The target was the flagellar assembly factor FliW.

Target sequence: MKFDISVPLLGFEDTKQVELQKIDDVFMKMVSCEDEHISFTLIDPFVLREYDFEVPNNVKDIMEIDEKSNLLILNIVLIQTPIESSVVNFIGPLIFNTDNNRAAQIILGESTKYGVAEKISTFLNK

Starting nanobody, numbered sequentially along the chain: DVQLVESGGGLVQPGGSLRLSCAASGFIPSILQMGWFRQAPGKEREFIGAIDRAGDYTYYAISERGRFTISRDNSKNTLYLQMNSLRPEDTAVYYCAARALVLTSGGTFKLKTYWGQGTLVTVSS

Here is the predicted structure of the unmutated complex.
């Protein structure tokens, strides 16, 4: 499934369209349509922790979000060996609107309790 | 605005199977995904698996694979957990959860998680 990037990815502003692919039962992959060598491994934070944030009004408007929208919420993972040592960026969630094929990255504010590189193992053995 | 009710818990012997159900009611269109969690005595709540509203994306806890299967019946707004080859360490309260997009009183959207009351599964001879 392909998505148009309506709010740029931080550090990858030239990526305008991505393809979202399922890797396995845990992870997804996001691949740049402009450069197949640019890709990101993603995880749904629902797997890991309580994770809530407000959708900024500018993102809501650009993404055409309403209370019935079908959204995927995914976070970038830096994969390591073993997999439990992988880290997740909880500051920059990605929102995918599957009704209109638009995507955006939200950057959470300075007061957020979330970190940019939190280990997956922190959330698995509780 | 969203309410979840689990059922199907009970006592089962090691090696047995059990199917849990979770009925969702309220403003169903706001639900983005539903999932199963469990909490064993003295432990933190842990993720089992989840499925999105369309049923296109199913995923499971990294450590838990093969014995549990999540499915969803959208015509009944019901989430299922099929548990096979049960072991005493699977004894826990099993919770249904739903992540939903909620319109705040200030006119913005917020992701919110709703929880059911839980259903007890005991695996014991």
């Amino acid at each position: 499934m392909k998505f148009d990037i309506s709010v740029p990815l931080l550090g990858f502003e030239d990526t305008k369209q991505v393809e979202l692919q399922k890797i396995d039962d845990v992870f997804m992959k996001m691949v740049s349509c402009e450069d197949e060598h640019i890709s990101f491994t993603l995880i749904d934070p629902f797997v890991l922790r309580e994770y809530d944030f407000e959708v900024p009004n500018n993102v809501k408007d650009i993404m055409e979000i309403d209370e019935k929208s079908n959204l995927l919420i995914l976070n970038i993972v830096l994969i390591q060996t073993p997999i439990e040592s992988s880290v997740v960026n909880f500051i920059g969630p990605l929102i995918f609107n599957t009704d209109n094929n638009r995507a955006a990255q939200i950057i959470l504010g300075e007061s957020t309790k979330y970190g940019v590189a939190e280990k997956i193992s922190t959330f698995l053995n509780k | 605005d969203v309410q979840l009710v689990e059922s199907g818990g009970g006592l089962v012997q090691p090696g047995g199977s059990l199917r849990l159900s979770c009925a969702a009611s309220g403003f169903i269109p706001s639900i983005l995904q539903m999932g199963w969690f469990r909490q064993a005595p003295g432990k933190e709540r842990e993720f089992i698996g989840a499925i999105d509203r369309a049923g296109d994306y199913t995923y499971y806890a990294i450590s838990e694979r093969g014995r549990f299967t999540i499915s969803r019946d959208n015509s009944k707004n019901t989430l299922y957990l099929q548990m096979n080859s049960l072991r005493p360490e699977d004894t826990a309260v099993y919770y249904c959860a739903a992540r939903a997009l909620v319109l705040t009183s200030g006119g913005t959207f917020k992701l919110k998680t709703y929880w059911g009351q839980g259903t007890l599964v005991t695996v014991s001879s």

All structures and outcomes here were computed predictions, and none was measured at the bench.

The first round made the binder mutation T108S in CDR3, where threonine lay against target E54 and hydrogen-bonded to it. Predicted binding was unchanged, so the starting design stayed. Serine kept both interactions, suggesting that the methyl group was dispensable. New backbone hydrogen bonds to target N57 and, from binder G107, to target K60 brought no evident benefit.

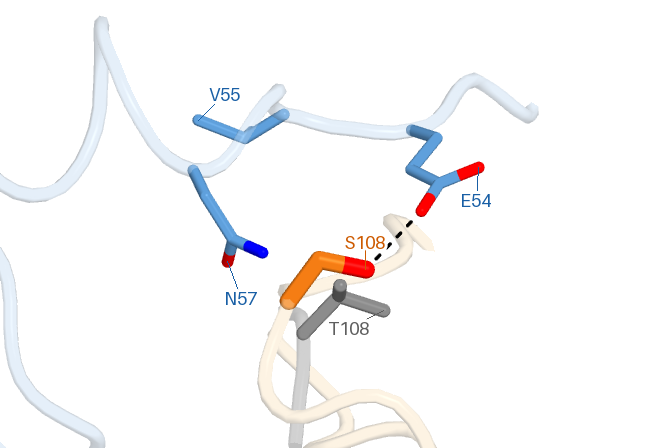
T108S beside target E54, V55 and N57, with the old side chain gray, the new one orange and target residues blue. Throughout, dashed lines are the polar contacts of just the one model drawn; the text counts only contacts that most of the models share.

L111W replaced a CDR3 leucine that contacted target F53 and I73 and shared a backbone hydrogen bond with F53. The mutation was disfavored by the calculation and dropped. Tryptophan retained the same partners, but its large ring probably fitted this hydrophobic patch less well.

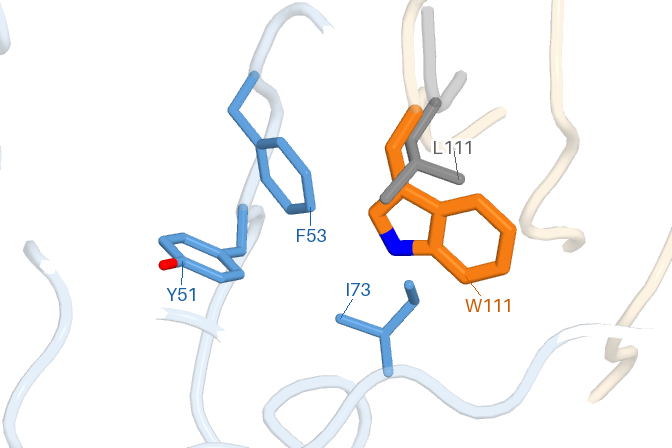
L111W with target Y51, F53 and I73.

G106S added a side chain at a CDR3 position with no consistent target partner. It made no difference in silico, and glycine was kept. Serine only grazed target E54, apparently too lightly to matter.

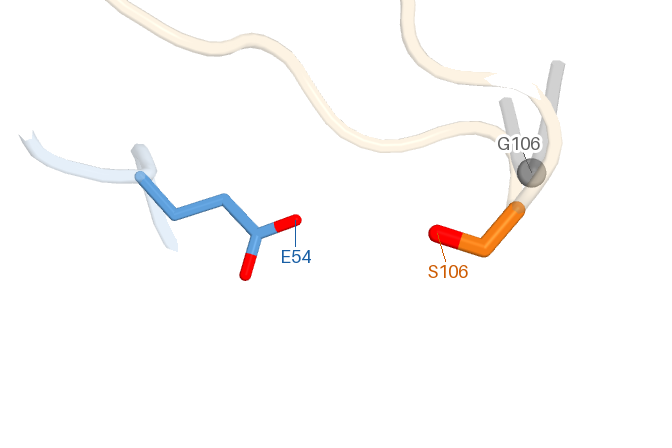
G106S near target E54.

L111K put lysine in place of the leucine resting against target F53 and I73. It was predicted to weaken binding severely and was discarded. The variant could not be placed reliably on the target, so its contacts were unknown. Burying a charge among nonpolar side chains was the likely cost.

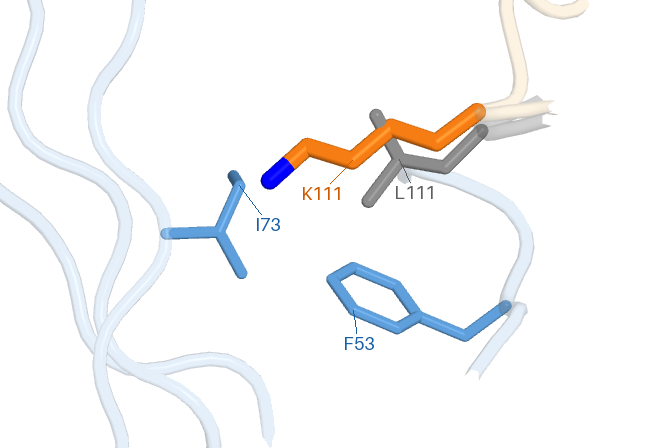
L111K overlaid on the earlier design's pose, with target F53 and I73.

In CDR2, A50M lengthened an alanine that touched target F46. The calculation favored neither residue, and alanine stayed. Methionine reached target D44 as well as F46, while binder Y59 traded target D44 for D25, so the extra bulk may simply have redistributed contacts.

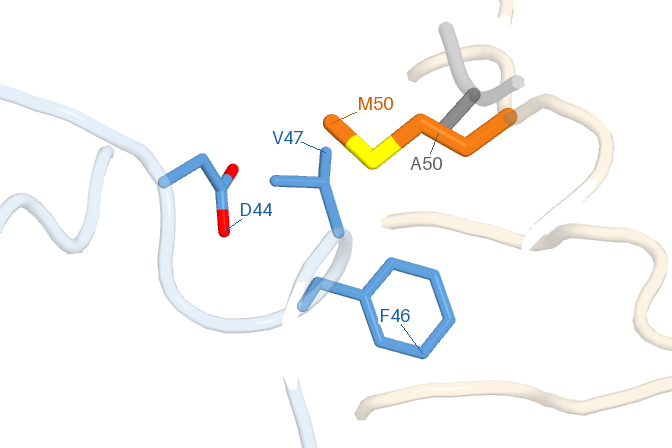
A50M with target D44, F46 and V47.

F27M replaced a CDR1 ring that leaned on target loop residues E67 and K68. Predicted binding held level, and the mutation was not adopted. Methionine found no lasting partner, which suggested that contact with these charged residues had contributed little.

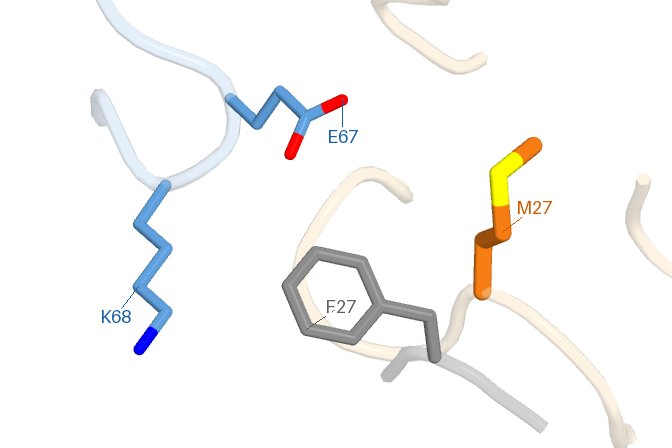
F27M alongside target E67 and K68.

Q33E altered a CDR1 glutamine that hydrogen-bonded to target D44 and lay against target F46. The variant underperformed badly in silico and was set aside. No dependable binding arrangement emerged. Glutamate resembles glutamine in size, but its negative charge probably repelled D44 and sat poorly beside the aromatic ring.

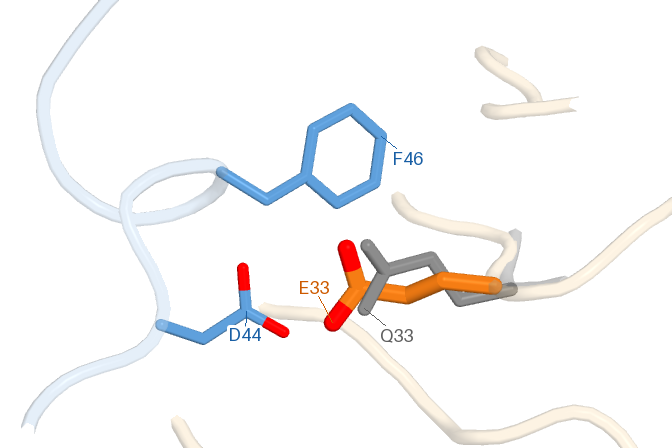
Q33E superimposed on the earlier design's pose, with target D44 and F46.

Q33W exchanged the same glutamine, the partner of target D44 and F46, for tryptophan. Predicted binding was greatly reduced, and glutamine remained. Tryptophan touched both residues without the hydrogen bond, and its bulky ring may have crowded the space around F46.

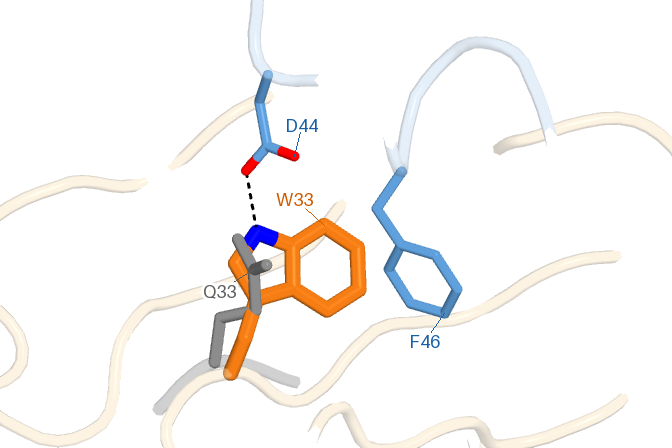
Q33W with target D44 and F46.

R99T shortened a CDR3 arginine that formed a salt bridge with target D44 and contacted target F46. The mutation was neutral in the calculation and was not carried forward. Threonine merely brushed F46, but a salt bridge appeared between binder R65 and target D25, possibly offsetting the loss.

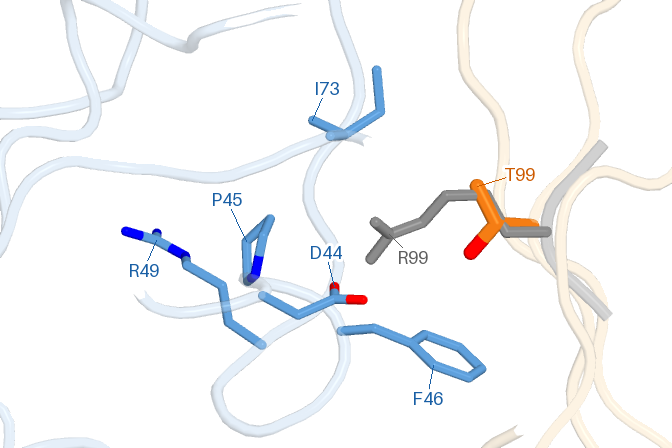
R99T among target D44, P45, F46, R49 and I73.

L111I swapped the leucine against target F53 and I73 for its isomer. This was predicted to boost binding, and the variant became the best design so far. Isoleucine kept both partners and the backbone hydrogen bond. Elsewhere, binder L32 reached target N70, and binder R65 formed a salt bridge with target D25. Branching near the backbone favors an extended conformation, which may have suited pairing with the target strand.

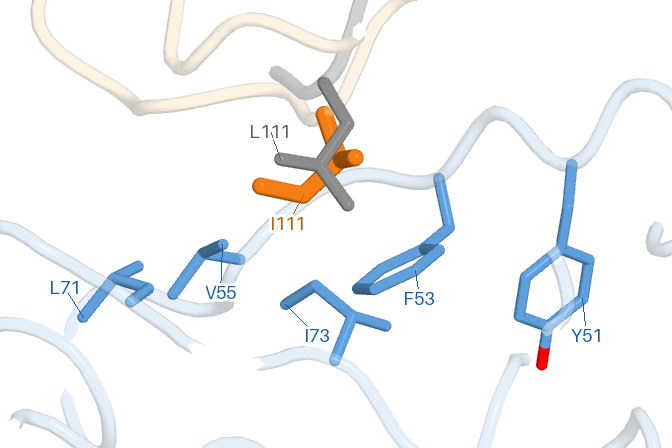
L111I with target Y51, F53, V55, L71 and I73.

On that background, Q33L replaced the glutamine that hydrogen-bonded to target D44 and touched target F46. The variant outperformed its parent in silico and became the best design so far. Leucine gave up the hydrogen bond but stayed against F46, and binder Y60 regained the contact and backbone hydrogen bond with target D25 seen in the starting design. A moderately sized nonpolar group evidently suited F46, implying that tryptophan had suffered from its bulk more than from the missing bond.

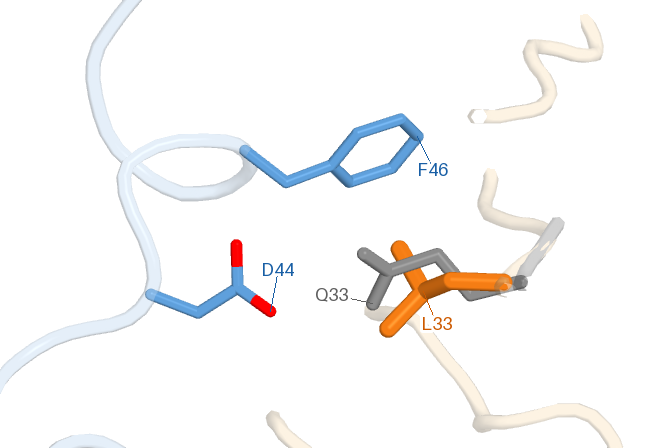
Q33L next to target D44 and F46.

The next round tested T108V, at a threonine that now only skimmed target E54 and N57. Predicted binding did not shift, and threonine was retained. Valine rested against E54. Together with the serine result, this suggested that the position tolerated small side chains with or without a hydroxyl.

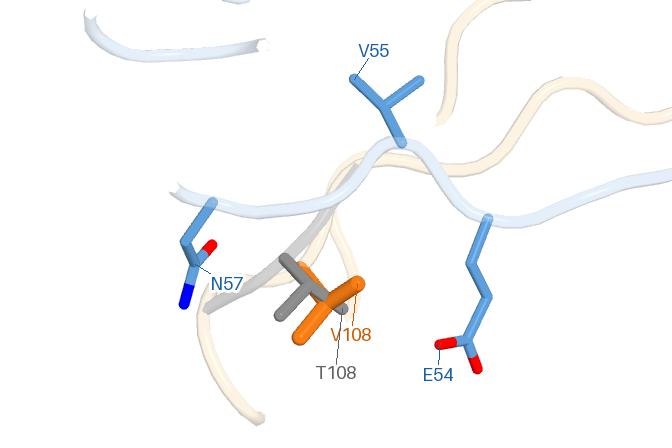
T108V with target E54, V55 and N57.

G35D introduced aspartate at a CDR1 glycine in faint contact with target F46. The calculation strongly disfavored it, and it was rejected. Aspartate made no persistent target contact. Binder P29, L32 and A50 lost contacts with target K68, N70 and F46, respectively, although binder R53, Y59 and I111 gained interactions. A charge in the tight, nonpolar surroundings of F46 probably disturbed the wider fit.

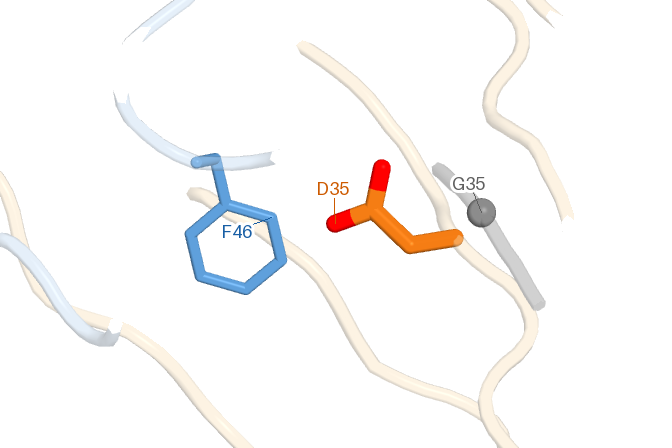
G35D near target F46.

R99L replaced the arginine that formed a salt bridge with target D44 and now contacted target F46 and I73. It was predicted to diminish binding, so arginine stayed. Leucine held only F46. Binder L101 gained target I65, but binder Y57 left target M28 and L72, and binder T58 lost its backbone hydrogen bond to target K22. Since threonine had been tolerated, albeit in the starting design, these CDR2 losses may have mattered more than the salt bridge alone.

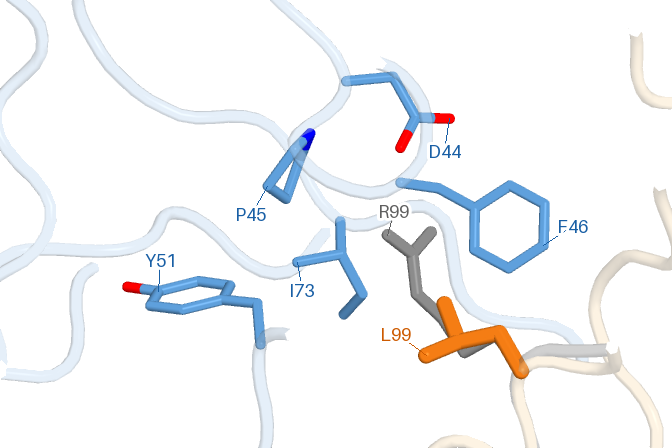
R99L among target D44, P45, F46, Y51 and I73.

L33V trimmed the leucine lying against target F46. The variant matched the best design so far in silico, and leucine was kept. Valine still reached F46, although binder F47 lost its contact with that ring. Either aliphatic side chain appeared adequate here.

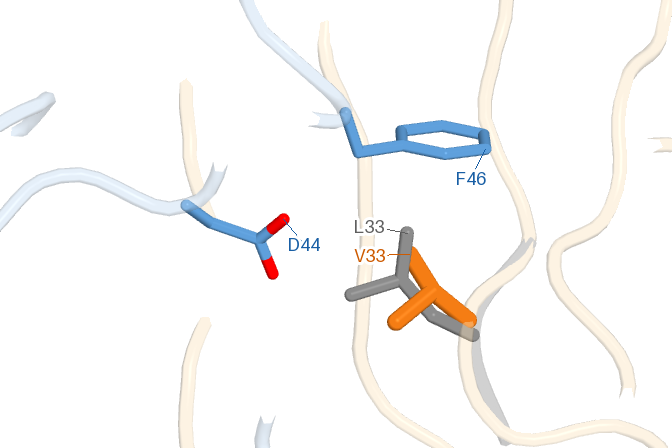
L33V with target D44 and F46.

A98N enlarged a CDR3 alanine at the fringe of target F46. Predicted binding was reduced, and the mutation was dropped. Asparagine likewise hardly touched the ring. Binder F27, P29 and L32 lost contacts with target E67, K68 and N70, while binder S30, R53 and Y59 gained hydrogen bonds. The local contacts did not explain the result, though the larger residue may have displaced CDR1.

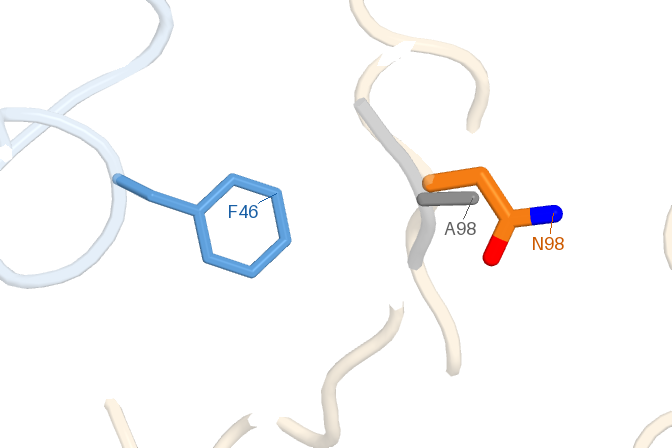
A98N near target F46.

K110V changed a CDR3 lysine that lay along target E54. The calculation showed no preference, and lysine remained. Valine made the same contact, suggesting that a positive charge was not needed opposite this glutamate.

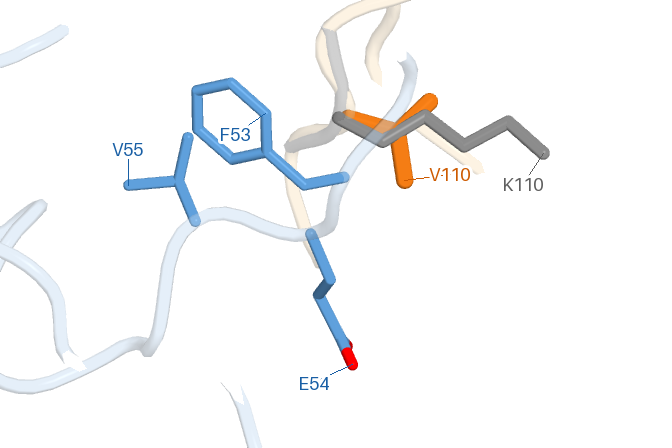
K110V with target F53, E54 and V55.

The best design overall carried Q33L and L111I, and its predicted binding was greatly improved over the start, with a confidently modelled interface.

Final sequence: DVQLVESGGGLVQPGGSLRLSCAASGFIPSILLMGWFRQAPGKEREFIGAIDRAGDYTYYAISERGRFTISRDNSKNTLYLQMNSLRPEDTAVYYCAARALVLTSGGTFKIKTYWGQGTLVTVSS

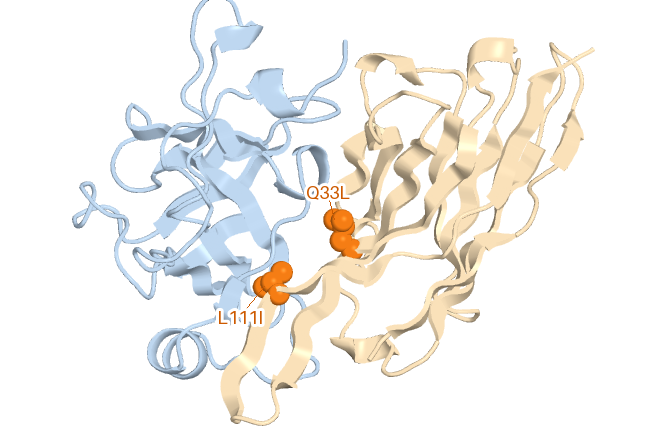
The final complex, with the target pale blue, the binder pale orange and the side chains of Q33L and L111I as orange spheres.

The predictions favored a binder that fitted two hydrophobic sites on FliW. At the first, binder L33, F37, F47, A50, A97 and R99 surrounded target F46. Position 33 did best with leucine or valine, and nearby positions 35 and 98 were better left as glycine and alanine than given the larger polar residues tried. At the second, binder F109 and I111 paired through their backbones with target V55 and F53, and isoleucine was the preferred side chain against target F53 and I73. Polar links from binder R99 to target D44, and from binder Y60 and R65 to target D25, accompanied these sites.

The calculation disfavored tryptophan at binder positions 33 and 111, leucine at 99 and, most consistently, new charges at the hydrophobic sites: acids at 33 or 35 and lysine at 111. Binder positions 27, 50, 106, 108 and 110 tolerated the mutations tried without predicted gain.